# Reading the interface of a minibinder and a helix-turn-helix protein

The starting design is a 79-residue minibinder that lays its second helix and opening loop against a helix-turn-helix transcriptional regulator from Abiotrophia.

Target, possibly a single domain: MCKHNILWNKISELLDKTELTKAEVARRANISTSLLPAIRNGKVKKPSFELICKLSDAFNVDINYFREES

Starting binder: DGGDYEADVKEDEVLSLVRAASSPAAITLLKRSVMYLEYILPMEEDDLAAAPAGSPAAITTLAKIKKYRRLLRIARRAL

Predicted complex (target, then binder):
């Protein structure tokens, strides 16, 4: 598995906190239901601005949530 | 819905937001652009570090990093 899948770690944390399903997040973000598994599996290496904005809006967090913590 | 997965920040779009930075909508988008640049730059820096020296990937990634750092500086100053 990808060692530095920070995006998925943050998405997973938000899913746990919000109790939203992956399907519900995909619906809110207007993204394919296959995109979240692709992120989990490391297939989305560098997410686009649009994708990050869609995730931010779906979870009601700002983009800084998805950054690697220092 | 195959959203745009290619990570690139368009210089003309950022500069347009800077010119319109008296508008609340432009300020909001410019702030999001700053956050995204801060998000993506470490990933580009990691890619550069992993790329073979002098390779096309290294040249492309370095050019992107230089562009993003310049745009980040411009955007931060406008906010």
């Amino acid at each position: 598995m990808c060692k530095h899948n920070i995006l998925w770690n943050k998405i997973s944390e938000l899913l746990d906190k919000t109790e939203l399903t992956k399907a519900e997040v995909a619906r809110r973000a207007n993204i394919s239901t296959s995109l979240l598994p692709a992120i989990r599996n490391g297939k989305v290496k560098k997410p686009s601005f649009e994708l990050i904005c869609k995730l931010s809006d779906a979870f009601n967090v700002d983009i800084n949530y998805f950054r690697e913590e220092s | 819905d195959g959203g745009d997965y290619e990570a690139d920040v368009k210089e003309d779009e950022v500069l347009s937001l800077v010119r319109a930075a008296s508008s609340p909508a432009a300020i909001t988008l410019l702030k999001r652009s700053v956050m995204y640049l801060e998000y993506i730059l470490p990933m580009e820096e990691d890619d550069l570090a992993a790329a073979p020296a002098g390779s096309p990937a290294a040249i492309t990634t370095l050019a992107k990093i230089k562009k993003y750092r310049r745009l980040l500086r411009i955007a931060r100053r406008a906010l």

Binder residues R32, M35, Y36 and Y39 cover a hydrophobic target patch that includes F49, I52 and I63. The binder's E44 and D47 pair with target K46. All structures and outcomes here are computed rather than measured, so they may be mistaken.

## Step 1

Problem: Is binding impaired by L29M?

Solution: Yes, it is predicted to be impaired. In helix 2, L29 has no stable target contact, while methionine reaches target F49. Binder Y5 and Y36 gain contacts, but Y39 loses target F66, which may offset those gains. The starting design remains the current lead.

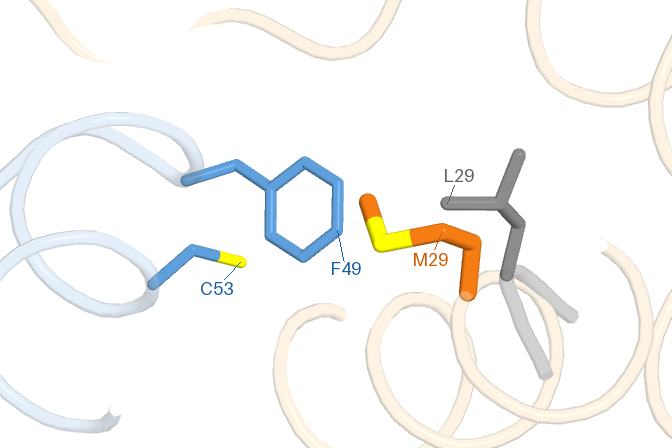
L29M beside target F49 and C53, with the old side chain gray, the new one orange and target residues blue. The close-ups each come from a single predicted structure, whose polar contacts are dashed; the discussion ignores those that don't recur across predictions.

## Step 2

Problem: Tighter or looser binding after R32L?

Solution: Looser, by prediction. Arginine lies against target F49 and C53, hydrogen-bonds to S56 and forms a salt bridge with D57. Leucine keeps only the F49 contact, suggesting that this site needs arginine's reach and polar tip.

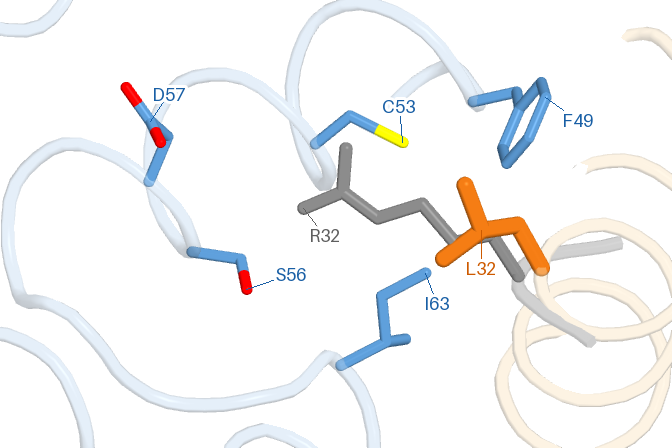
R32L with target F49, C53, S56 and D57.

## Step 3

Problem: How would D46R+D47E change the interaction with the target?

Solution: It is expected to strengthen it. In helix 2, arginine replaces an unpartnered aspartate and pairs with target E68. Glutamate preserves position 47's salt bridge to target K46, though binder M43 leaves that lysine. The added charge pair plausibly helps, but neither change is tested alone. Both enter the current lead.

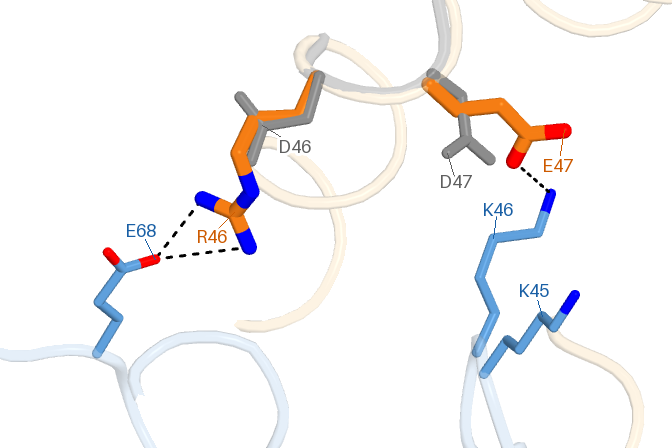
D46R+D47E with target K45, K46 and E68.

## Step 4

Problem: Claim: the M35E+Y39W variant binds better than the current lead. Agree or disagree?

Solution: Disagree; predicted binding is far worse. Methionine rests on target D62, I63 and N64. Glutamate adds a hydrogen bond to N64 but brings negative charge near D62. Tryptophan keeps tyrosine's partners, while binder R32 loses target C53 and S56. Repulsion, extra bulk or both could be responsible.

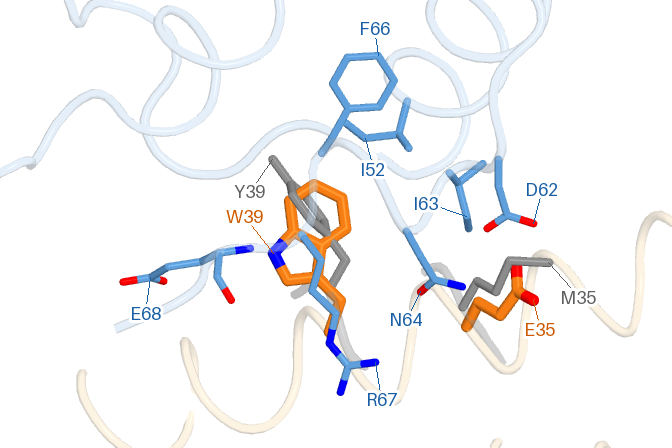
M35E+Y39W with target I52, D62, I63, N64, F66 and R67.

## Step 5

Problem: Does D8M+R46S impair binding?

Solution: Yes, modelled binding suffers. Loop position 8 only grazes target F49 with either side chain, while serine gives up the salt bridge to target E68. That loss is the likelier cause, although the changes are not separated.

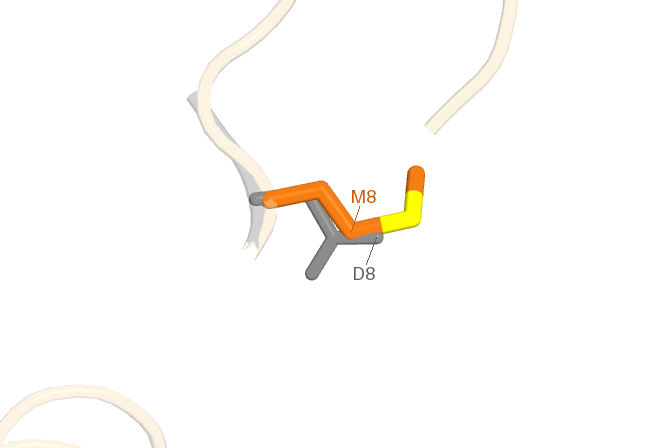
D8M, with no target residue near enough to show.

## Step 6

Problem: Is binding tighter or looser after D4G+M43A+E47D?

Solution: Looser, as computed. Glycine loses D4's backbone hydrogen bond to target S48, along with its contact with the like-charged target E50. Position 43 moves from target P47 to K46, and position 47 keeps its salt bridge. A less anchored loop is one possible explanation.

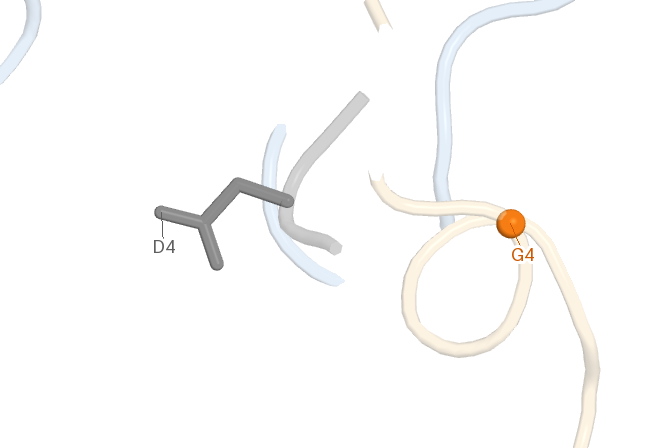
D4G, with the old binder overlaid on the new pose and no target residue close enough to draw.

## Step 7

Problem: How would Y36L affect the interaction?

Solution: It is predicted to weaken it greatly. Tyrosine hydrogen-bonds to the backbone of target P47 and nestles against S48, F49 and I52. Leucine lacks both ring and hydroxyl, which probably matters, but the variant cannot be placed reliably, so its contacts are unknown.

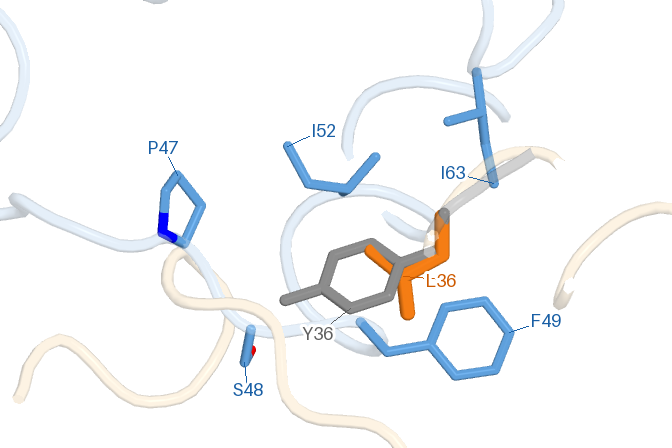
Y36L overlaid on the earlier pose, with target P47, S48, F49 and I52.

## Step 8

Problem: Claim: D4S+E6I+I40V improves on the current lead. Agree or disagree?

Solution: Disagree; it is expected to bind worse. Serine keeps the backbone hydrogen bond to target S48, and position 6 remains peripheral. In helix 2, the shorter valine loses isoleucine's contact with target K46. This may contribute, though the loop changes could too.

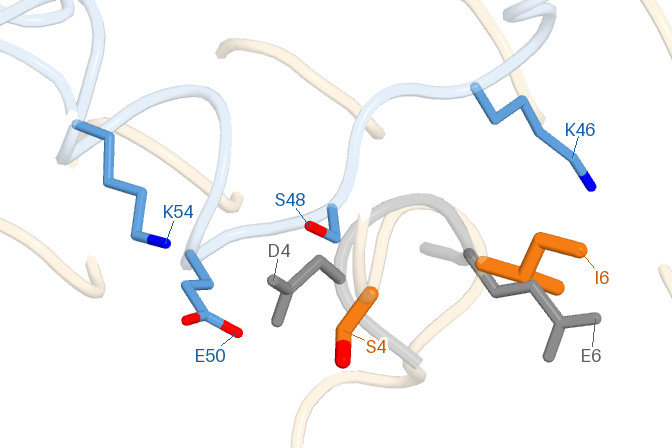
D4S+E6I with target K46, S48, E50 and K54.

## Step 9

Problem: Is binding impaired by Y36R?

Solution: Yes, according to the prediction. Of tyrosine's partners, arginine retains only target F49. The binder shifts, its E6 gaining contacts while Y5, A7 and R32 lose some. Like leucine, arginine seems a poor substitute for the ring and hydroxyl.

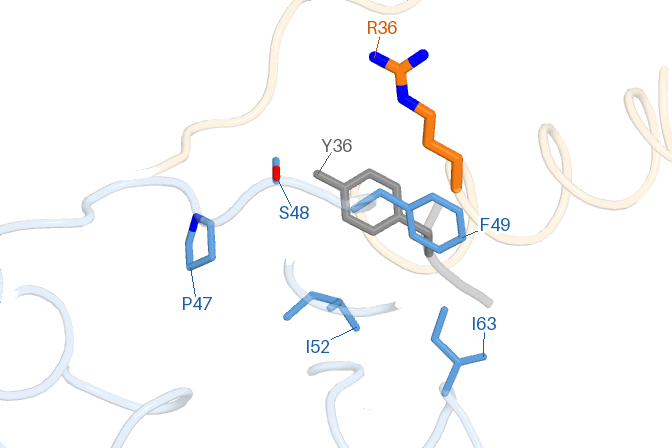
Y36R with target P47, S48, F49 and I52.

## Step 10

Problem: Tighter or looser after L29M, now alongside D46R+D47E?

Solution: Neither, really; predicted binding is similar. Methionine again reaches target F49 where leucine has no stable contact, this time without losses elsewhere. The extra contact brings no apparent advantage in either background, and leucine stays.

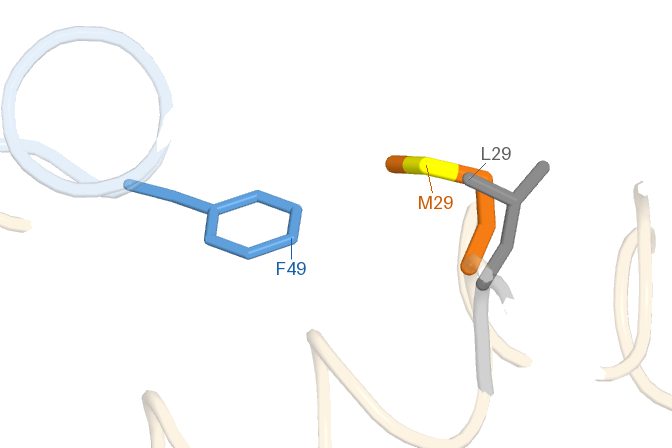
L29M with target F49.

## Step 11

Problem: What would E44R do to the interaction?

Solution: It would sharply weaken it, by prediction. This helix 2 glutamate lies against target K46 and forms a salt bridge with it. Reversing the charge presumably turns attraction into repulsion, though the variant's placement is too uncertain to confirm this.

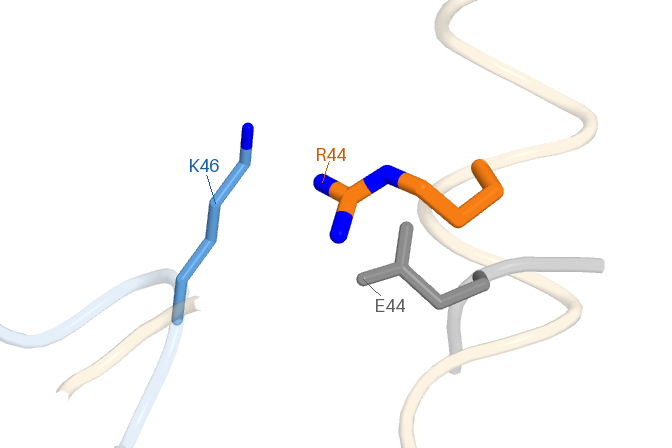
E44R with target K46.

## Step 12

Problem: Claim: G3Q makes a better binder than the current lead. Agree or disagree?

Solution: Disagree; computed binding is about equal. Neither residue engages the target consistently from this loop position, and glycine stays.

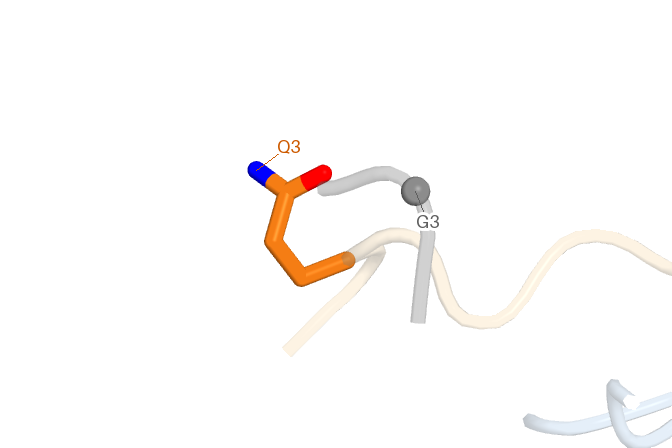
G3Q, with the old binder overlaid on the new pose and no target residue within drawing range.

## Step 13

Problem: Does E38R impair binding?

Solution: No, it is predicted to be preserved. Helix 2 loses a salt bridge to target R67, but the new arginine still rests against that residue, and binder D1 gains a hydrogen bond to target S34. The bridge appears dispensable. The current lead keeps E38.

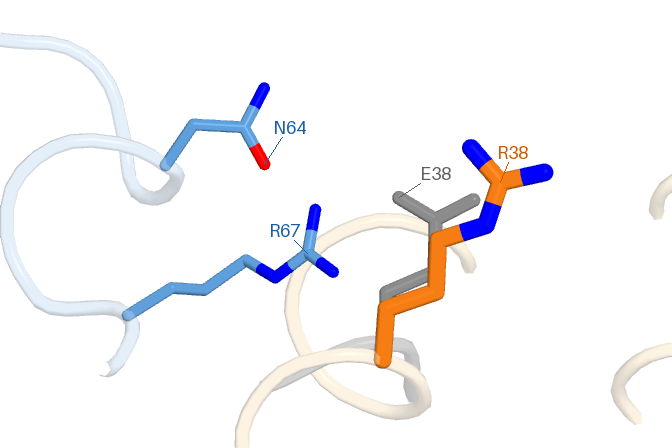
E38R with target N64 and R67.

## Step 14

Problem: Tighter or looser binding after A7R+E38R+E44Y?

Solution: Far looser, as modelled. Loop position 7 switches its backbone hydrogen bond from target K46 to F49 and now touches E50. Binder R38 sits against the like-charged target R67, while Y44 touches target K46 without glutamate's salt bridge. Steps 11 and 13 cast suspicion on losing E44, but A7R may also contribute.

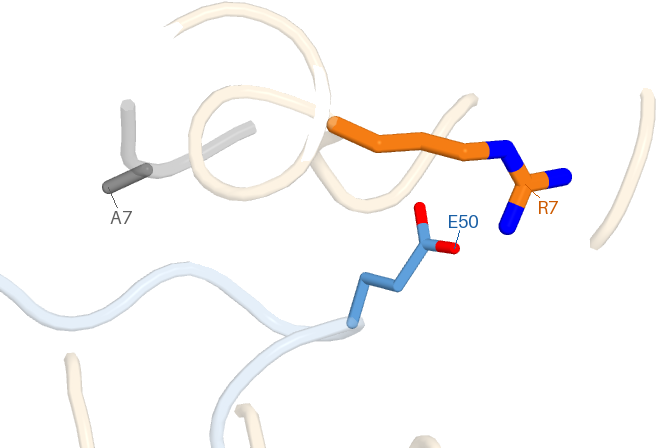
A7R with target E50, the old binder overlaid on the new pose.

## Step 15

Problem: How would S33Y change the interaction?

Solution: It is predicted to strengthen it. From helix 2, serine only brushes target F49, whereas tyrosine settles against it, probably benefiting from contact between aromatic rings. Binder L29 also gains target F49, and binder Y5 gains target I31. S33Y joins the current lead.

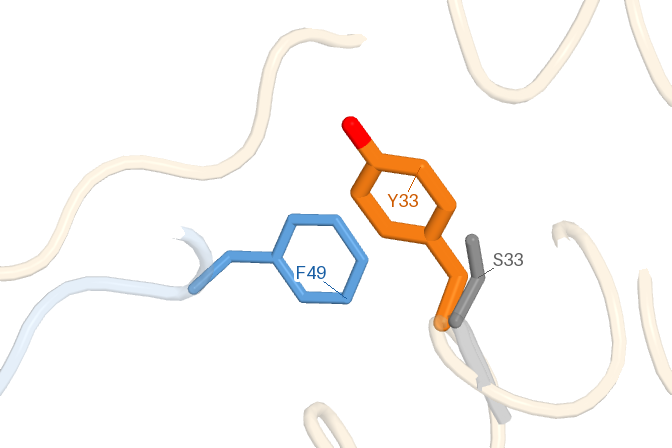
S33Y with target F49.

## Step 16

Problem: Claim: A7G+S16R+I27R binds better than the current lead. Agree or disagree?

Solution: Agree, computed binding improves. Glycine gives up alanine's packing and backbone hydrogen bond with target K46. Binder E6 now meets target V44 and hydrogen-bonds to the backbones of K45 and K46. Positions 16 (helix 1) and 27 (helix 2) have no lasting target contact before or after. Glycine may let the loop settle differently, but its effect is not isolated. All three changes are kept.

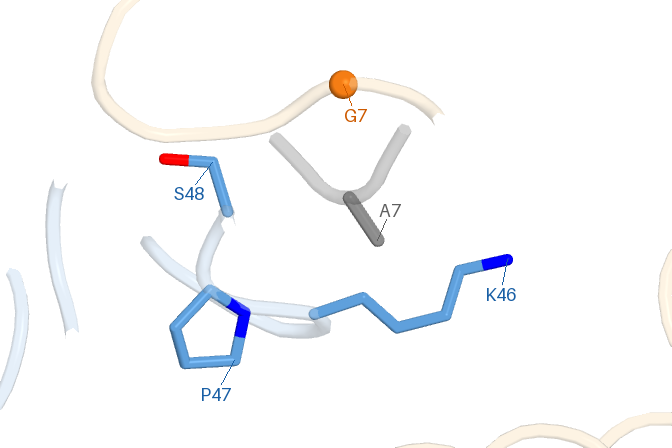
A7G with target K46, P47 and S48.

## What this target wants

The best design carries A7G+S16R+I27R+S33Y+D46R+D47E and is predicted to bind far better than the start.

Final binder: DGGDYEGDVKEDEVLRLVRAASSPAARTLLKRYVMYLEYILPMEERELAAAPAGSPAAITTLAKIKKYRRLLRIARRAL

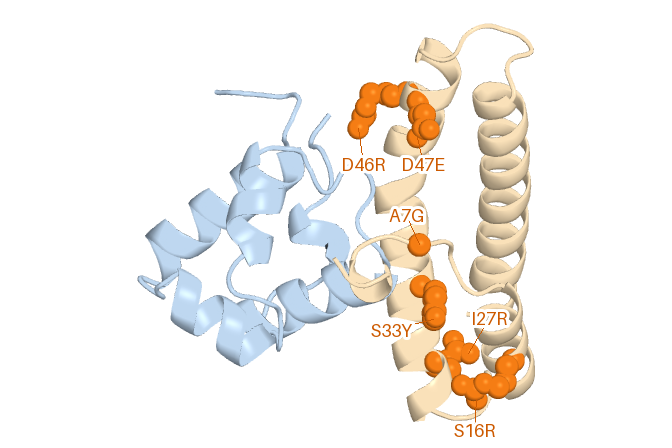
The final complex, with the target pale blue, the binder pale orange and changed side chains as orange spheres.

The predictions favor an interface built on binder helix 2. Y33 covers target F49, Y36 combines aromatic packing with a hydrogen bond, and R32 reaches target S56 and D57. Binder M35 and Y39 cover the adjoining patch, though they are only tested together.

They also favor complementary charges: acidic residues at binder positions 44 and 47 beside target K46, and probably arginine at 46 facing target E68. The opening loop appears to help through hydrogen bonds involving the backbone.

The predictions argue against leucine at binder position 32, leucine or arginine at 36, positive charge at 44, and the M35E+Y39W combination.